The target is a NIPSNAP domain-containing protein from Pseudomonadota.

Target sequence: MAIVEERCYVLHSQFGPADYFAIYDRLGRKVQTQTLGGLIGYFASEVGELNSILSLWRYDSFEARLQRRAQLAADPAWKEYLSQIRPMIRTMNNRLLVPVAAPEERTTA

Starting minibinder: SRIEGLSPEQQAMFDLVRDLARRKLGDDEADFFEDAIRGLTPRQQRQFMRFFIKRLKKLRRYLKKHMSGEAAEEAEEELIEEMVDSFLV

Here is the predicted structure of the unmutated complex.
């Protein structure tokens, strides 16, 4: 029962995506990707909800998400990253999604 | 204010976690956490609460043997903060 998690941060107005990714690339990317696995992609808004960062992550199940995110939350490297990044984040939101296969993908099984 | 489908123990624990998140992280983080949990299906809400309660009970058994007072309270609060962060960040 695979799921996809959409995570969205809106940054405080004195910061922009470049500020976020400078810290993320230095302190957060390695520990997050190695612990969670399944990164689909990272994005910054171009139009619409400005000054926002969006990421998509795949997990094999909700239970796998619970276990991997709990492991991440306890990691000292991740805690160090959070201490640097949390002051930049104005709002945060997540959404759990299910993958929907295209008709062509279903016929090639 | 209640999350339907949770047992009384699960609801009491959710309330405690939300209140601790407000005290430690702020009103906005507590609201974001509550919204994230309420956005789950009832089954997923119960799965999360069982997962967290199991981890907290394991920690409490360890603390009962090895720590007391302020240090034990701080260790519990750290686990609660970690579980909130697992949904927020």
């Amino acid at each position: 029962m695979a799921i996809v998690e959409e995570r969205c941060y809106v940054l405080h107005s004195q910061f922009g995506p470049a500020d976020y990714f400078a810290i993320y690339d230095r302190l957060g990317r390695k520990v997050q990707t190695q612990t969670l696995g399944g990164l689909i992609g990272y994005f910054a808004s171009e139009v619409g909800e400005l000054n926002s960062i969006l990421s998509l992550w795949r997990y094999d199940s909700f239970e796998a998400r619970l276990q991997r995110r709990a492991q991440l939350a306890a990691d000292p490297a991740w805690k160090e990253y959070l201490s640097q990044i949390r002051p930049m984040i104005r709002t945060m939101n997540n959404r759990l999604l299910v993958p929907v296969a295209a008709p062509e993908e279903r016929t090639t099984a | 204010s209640r999350i339907e489908g949770l047992s009384p123990e699960q609801q009491a624990m959710f309330d405690l976690v939300r209140d601790l998140a407000r005290r430690k992280l702020g009103d906005d983080e507590a609201d974001f956490f509550e919204d994230a949990i309420r956005g789950l299906t009832p089954r997923q809400q119960r799965q999360f609460m069982r997962f967290f309660i199991k981890r907290l009970k394991k920690l409490r058994r360890y603390l009962k043997k090895h720590m007391s007072g302020e240090a034990a309270e701080e260790a519990e609060e750290e686990l609660i903060e970690e579980m909130v962060d697992s949904f927020l960040v």

Every structure and binding outcome here is a computed prediction rather than a measurement.

Round 1 tries S86Q in the binder's fourth helix, and predicted affinity falls far below that of the start. The serine rests against target R69, with a backbone hydrogen bond between them. The glutamine variant yields no reliable bound structure, so crowding is only a guess. The start remains the incumbent.

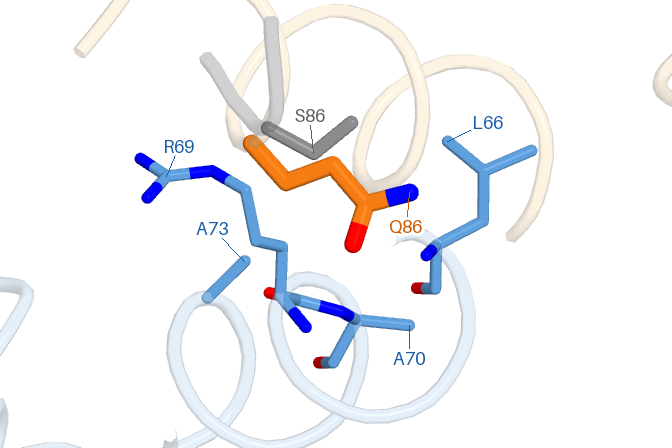
S86Q, with the old side chain in gray, the new in orange, and target L66, R69, A70 and A73 in blue. Dashes in these pictures mark polar contacts in a single prediction; the text goes by what most predictions agree on, which may be fewer bonds.

Round 2 makes V89F at the binder's C-terminus. As far as predicted binding goes, it is highly beneficial. Phenylalanine keeps valine's backbone hydrogen bonds and its contacts with target Y9 and L82, and also reaches R86, I89 and M92. The ring probably fills a largely hydrophobic pocket more completely. This becomes the incumbent.

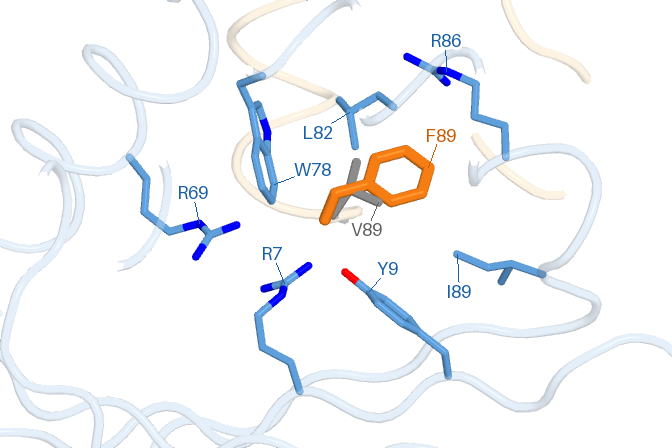
V89F among target Y9, L82, R86 and I89.

Round 3 pairs L25W in the first helix with F48L in the third, and the variant is predicted to bind better. Tryptophan lies against target R86, which leucine only grazed, while position 48 still touches target L66. Binder M83 loses contact with target A70. Aromatic rings often suit arginine, but neither substitution is tested alone. Both carry forward.

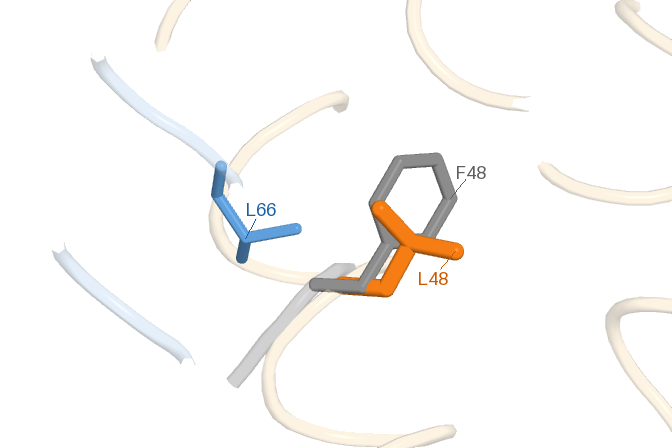
F48L beside target L66.

Round 4 combines W25K and S86A, and the call is that predicted binding is sharply down. Lysine replaces the ring with a positive charge near target R86, a plausible source of repulsion. Alanine still touches target R69, though hydrogen bonds to target R7, E63 and R65 disappear. Either substitution could contribute, and neither is kept.

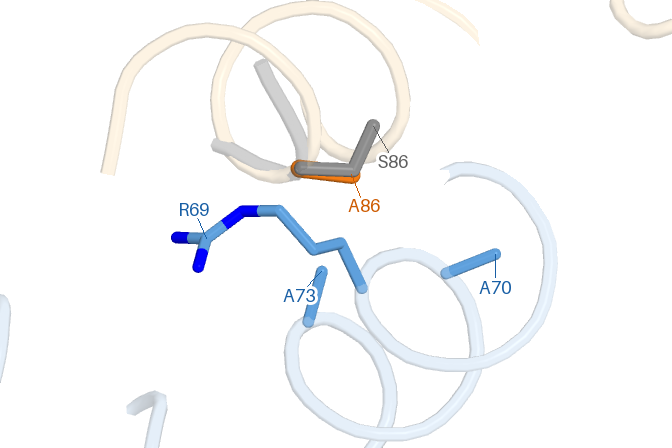
S86A near target R69, A70 and A73.

Introduce Q47L and F89E in round 5, and what you get is a steep decline in modelled binding. In the third helix, L47 still meets target F62 but cannot make glutamine's hydrogen bond to E63. Binder E89 gives up the ring's contacts with target R86, I89 and M92, and its charge probably suits the pocket poorly. The incumbent stays.

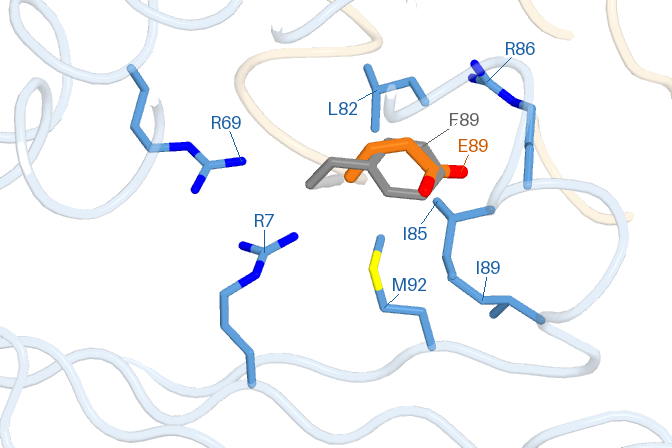
F89E among target L82, R86, I89 and M92.

Round 6 tests F89Q, which leaves computed affinity greatly diminished versus the incumbent. Glutamine hydrogen-bonds to target Y9 and still touches L82 and M92, but loses R86 and I89. New hydrogen bonds apparently cannot make up for the missing ring.

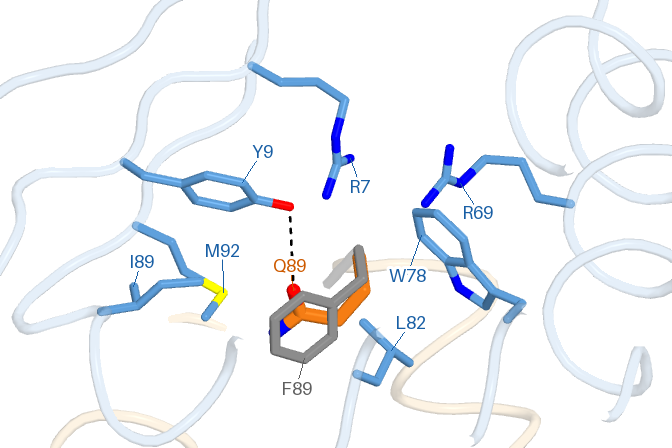
F89Q with target Y9, L82, I89 and M92.

For predicted binding, round 7's F89A is detrimental. Alanine makes backbone hydrogen bonds, but of the ring's packing partners it retains only target L82. The loss is milder than with glutamine, suggesting that underfilling this pocket costs less than placing a polar group in it. Binder F89 stays.

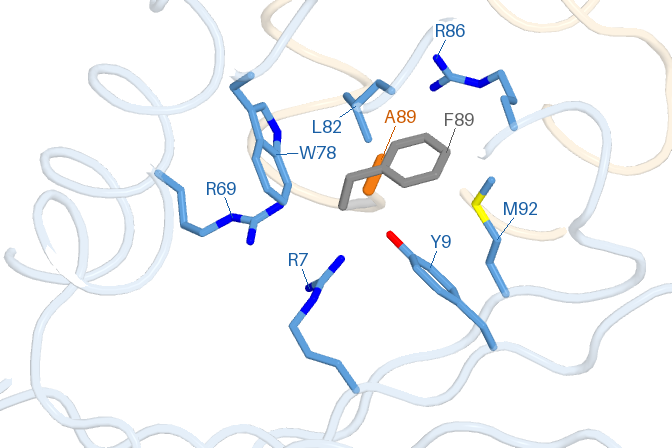
F89A with target Y9, L82, R86 and M92.

Round 8's L40I variant is expected to bind about as well as the incumbent. Both isomers sit against target F62 and L96 from a binder loop, so this hydrophobic patch seems indifferent to where the side chain branches. Leucine is kept.

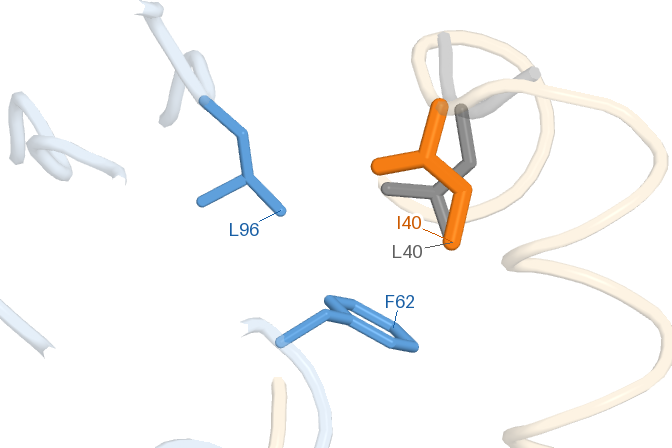
L40I beside target F62 and L96.

The prediction for round 9, R55Y with D85E, is that binding is far down. In the incumbent, third-helix R55 only brushes target A70, while fourth-helix D85 touches target L82 and forms a salt bridge with R86. The variant cannot be placed reliably on the target, so contacts do not reveal which substitution is responsible. Both are dropped.

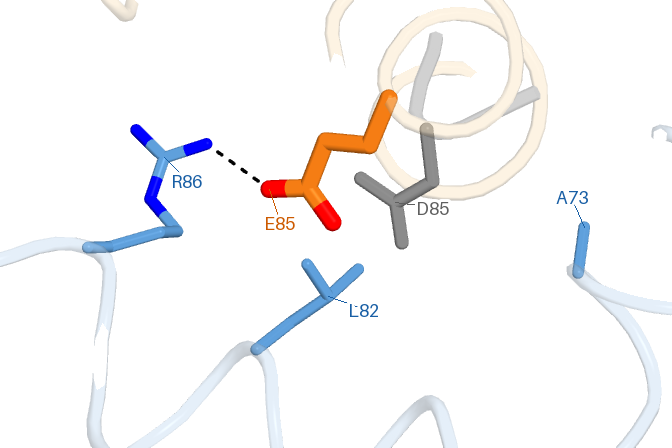
D85E near target A73, L82 and R86.

Make E82M in round 10, and the result is a decline in predicted binding. From the fourth helix, methionine covers the same target residues as glutamate, A73, A74 and K79, but cannot form the salt bridge to K79. That charge pair probably matters, although contacts with target R7, R65 and L66 also slip. The incumbent holds.

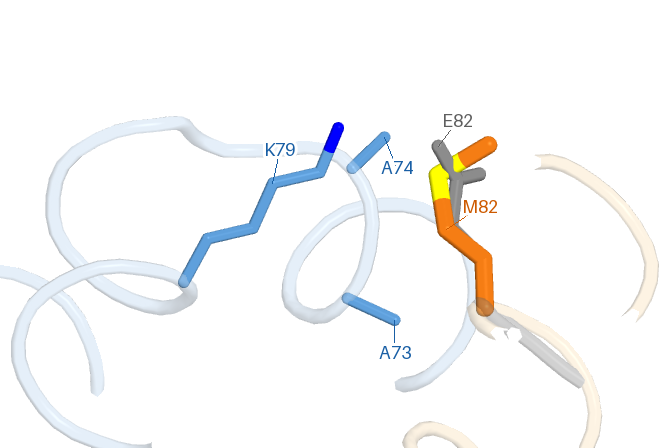
E82M with target A73, A74 and K79.

Round 11 joins F32G and F89V, and modelled affinity is diminished. Glycine removes a second-helix ring that lay against target R90, T91 and M92, while valine falls short of target R86 and I89. Round 2 already favors phenylalanine over valine, so the cost of F32G itself is unclear. Neither is adopted.

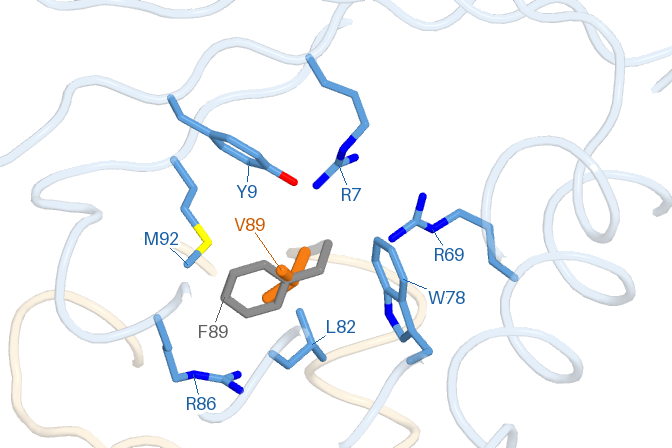
F89V among target Y9, L82, R86 and M92.

In round 12, D85N is neutral as far as predicted binding goes. Asparagine stays against target L82 and exchanges the salt bridge to R86 for a hydrogen bond. An uncharged polar partner of similar size seems sufficient here, though the incumbent keeps D85.

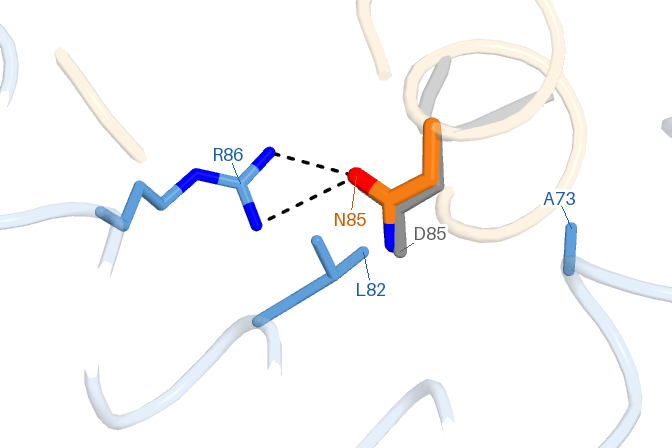
D85N with target A73, L82 and R86.

Round 13's F87V variant is predicted to bind better. This fourth-helix position keeps its backbone hydrogen bond to target R7 but loses its contacts with R65, as does neighboring binder S86. Those losses do not explain the gain, though the bulky ring may have been an awkward fit. The variant becomes the incumbent.

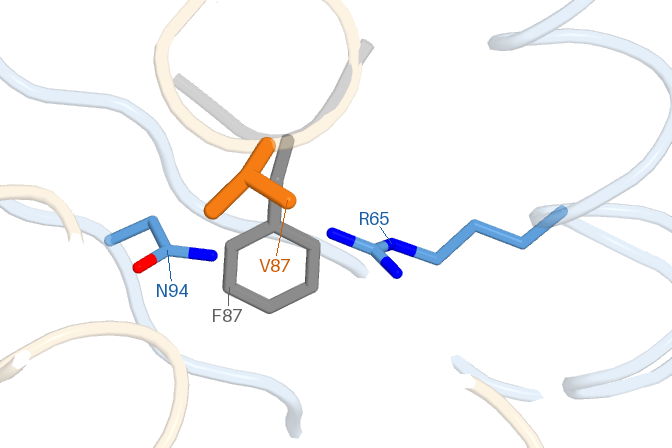
F87V near target R65 and N94.

Here is the call for E29Y in round 14: computed binding is flat. The second-helix glutamate forms a salt bridge with target R86. Tyrosine instead hydrogen-bonds to that residue's backbone and leans on both R86 and M92, apparently an even trade. The incumbent is unchanged.

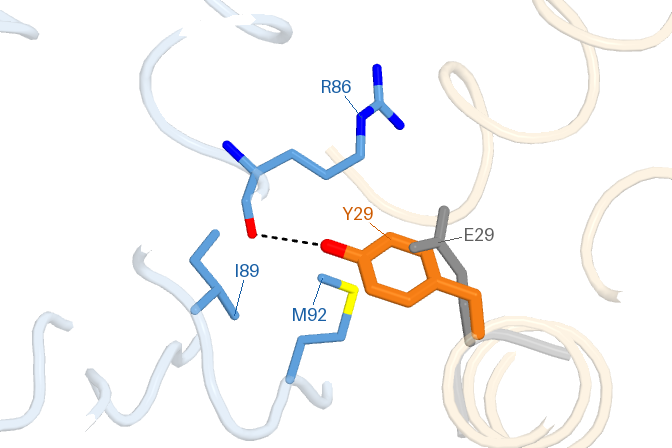
E29Y beside target R86, I89 and M92.

Put in E29Q for round 15, and you get no real shift in predicted binding. Glutamine touches target R86 and hydrogen-bonds to it in place of the salt bridge. As at binder position 85, the negative charge looks dispensable, but E29 stays.

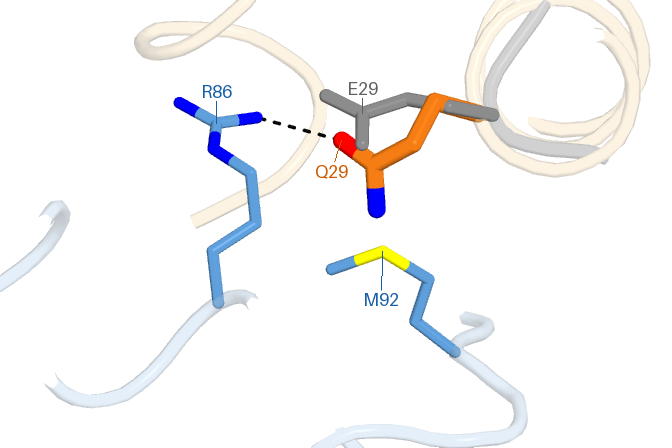
E29Q beside target R86 and M92.

Round 16 brings L48Y and E82V, and expected affinity drops below the incumbent's. Tyrosine keeps target L66, adds F62 and hydrogen-bonds to R65. Valine still touches target A73 and A74 but loses K79 entirely, and the binder's tail sheds contacts with target Y9 and R69. The missing salt bridge echoes round 10, although tyrosine may share the blame. Both are discarded.

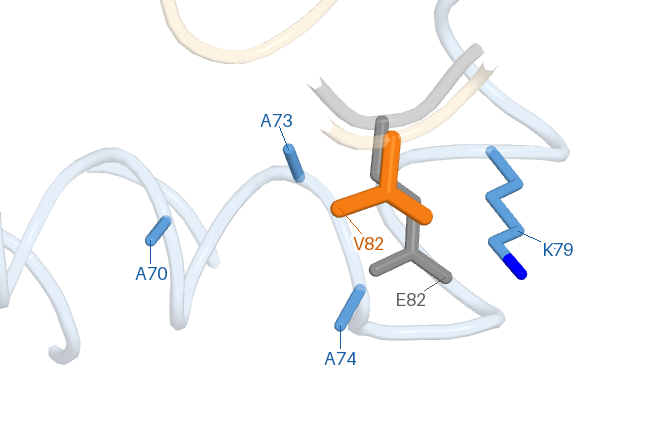
E82V with target A70, A73, A74 and K79.

Round 17 tries F89E alone, and for modelled binding it is strongly detrimental. Glutamate touches target L82 and M92 but loses I85, R86, I89 and the backbone hydrogen bond to Y9. Binder V87 also loses its bond to target R7. This substitution could therefore account for round 5 without Q47L, probably by putting a charge where a nonpolar ring fits.

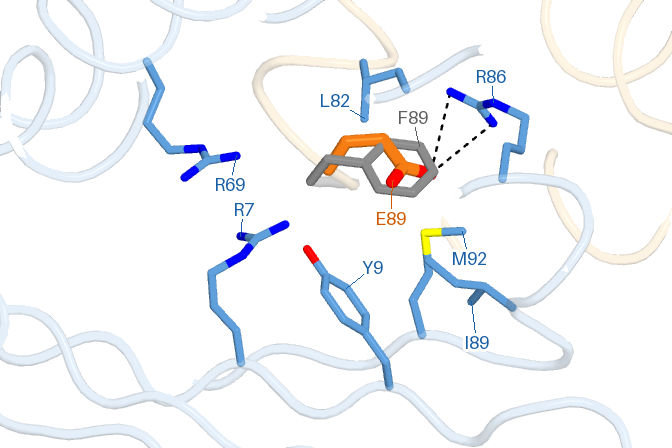
F89E among target Y9, L82, R86, I89 and M92.

The best design overall is the incumbent from round 13, carrying L25W, F48L, F87V and V89F. It is predicted to bind far better than the start, and its interface is modelled with confidence.

Final sequence: SRIEGLSPEQQAMFDLVRDLARRKWGDDEADFFEDAIRGLTPRQQRQLMRFFIKRLKKLRRYLKKHMSGEAAEEAEEELIEEMVDSVLF

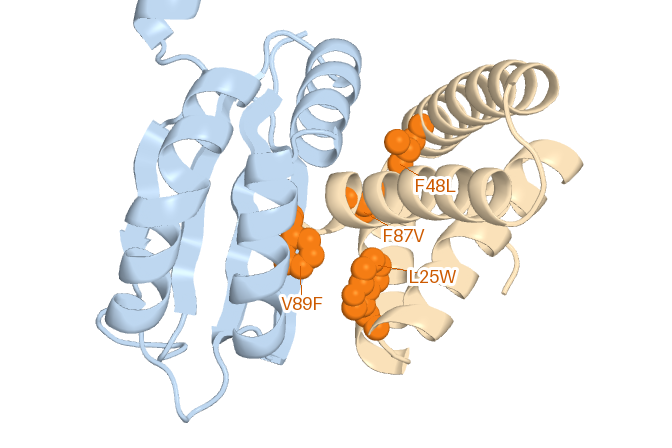
The final complex, with the target in pale blue, the binder in pale orange and side chains that differ from the start as orange spheres.

What the predictions favor most clearly is a large hydrophobic ring at binder position 89, set against target L82, I85, R86, I89 and M92, while the binder's tail makes backbone hydrogen bonds with target R7, Y9 and R69. They also prefer serine to glutamine at binder position 86, valine to phenylalanine at 87, and an acid at 82 to pair with target K79. Binder W25 and L48 are favored as a pair.

Binder F32 covers target T91 and M92, and binder L40, L48 and F51 cover the patch around target F62 and L66, although most of these are not tested alone. Isoleucine serves equally at binder position 40, and either 29 or 85 can meet target R86 with a neutral hydrogen-bonding side chain. The predictions argue against small, polar or acidic residues at binder position 89 and against losing the salt bridge at 82. More tentatively, since the evidence comes from paired substitutions, they disfavor a positive charge beside target R86.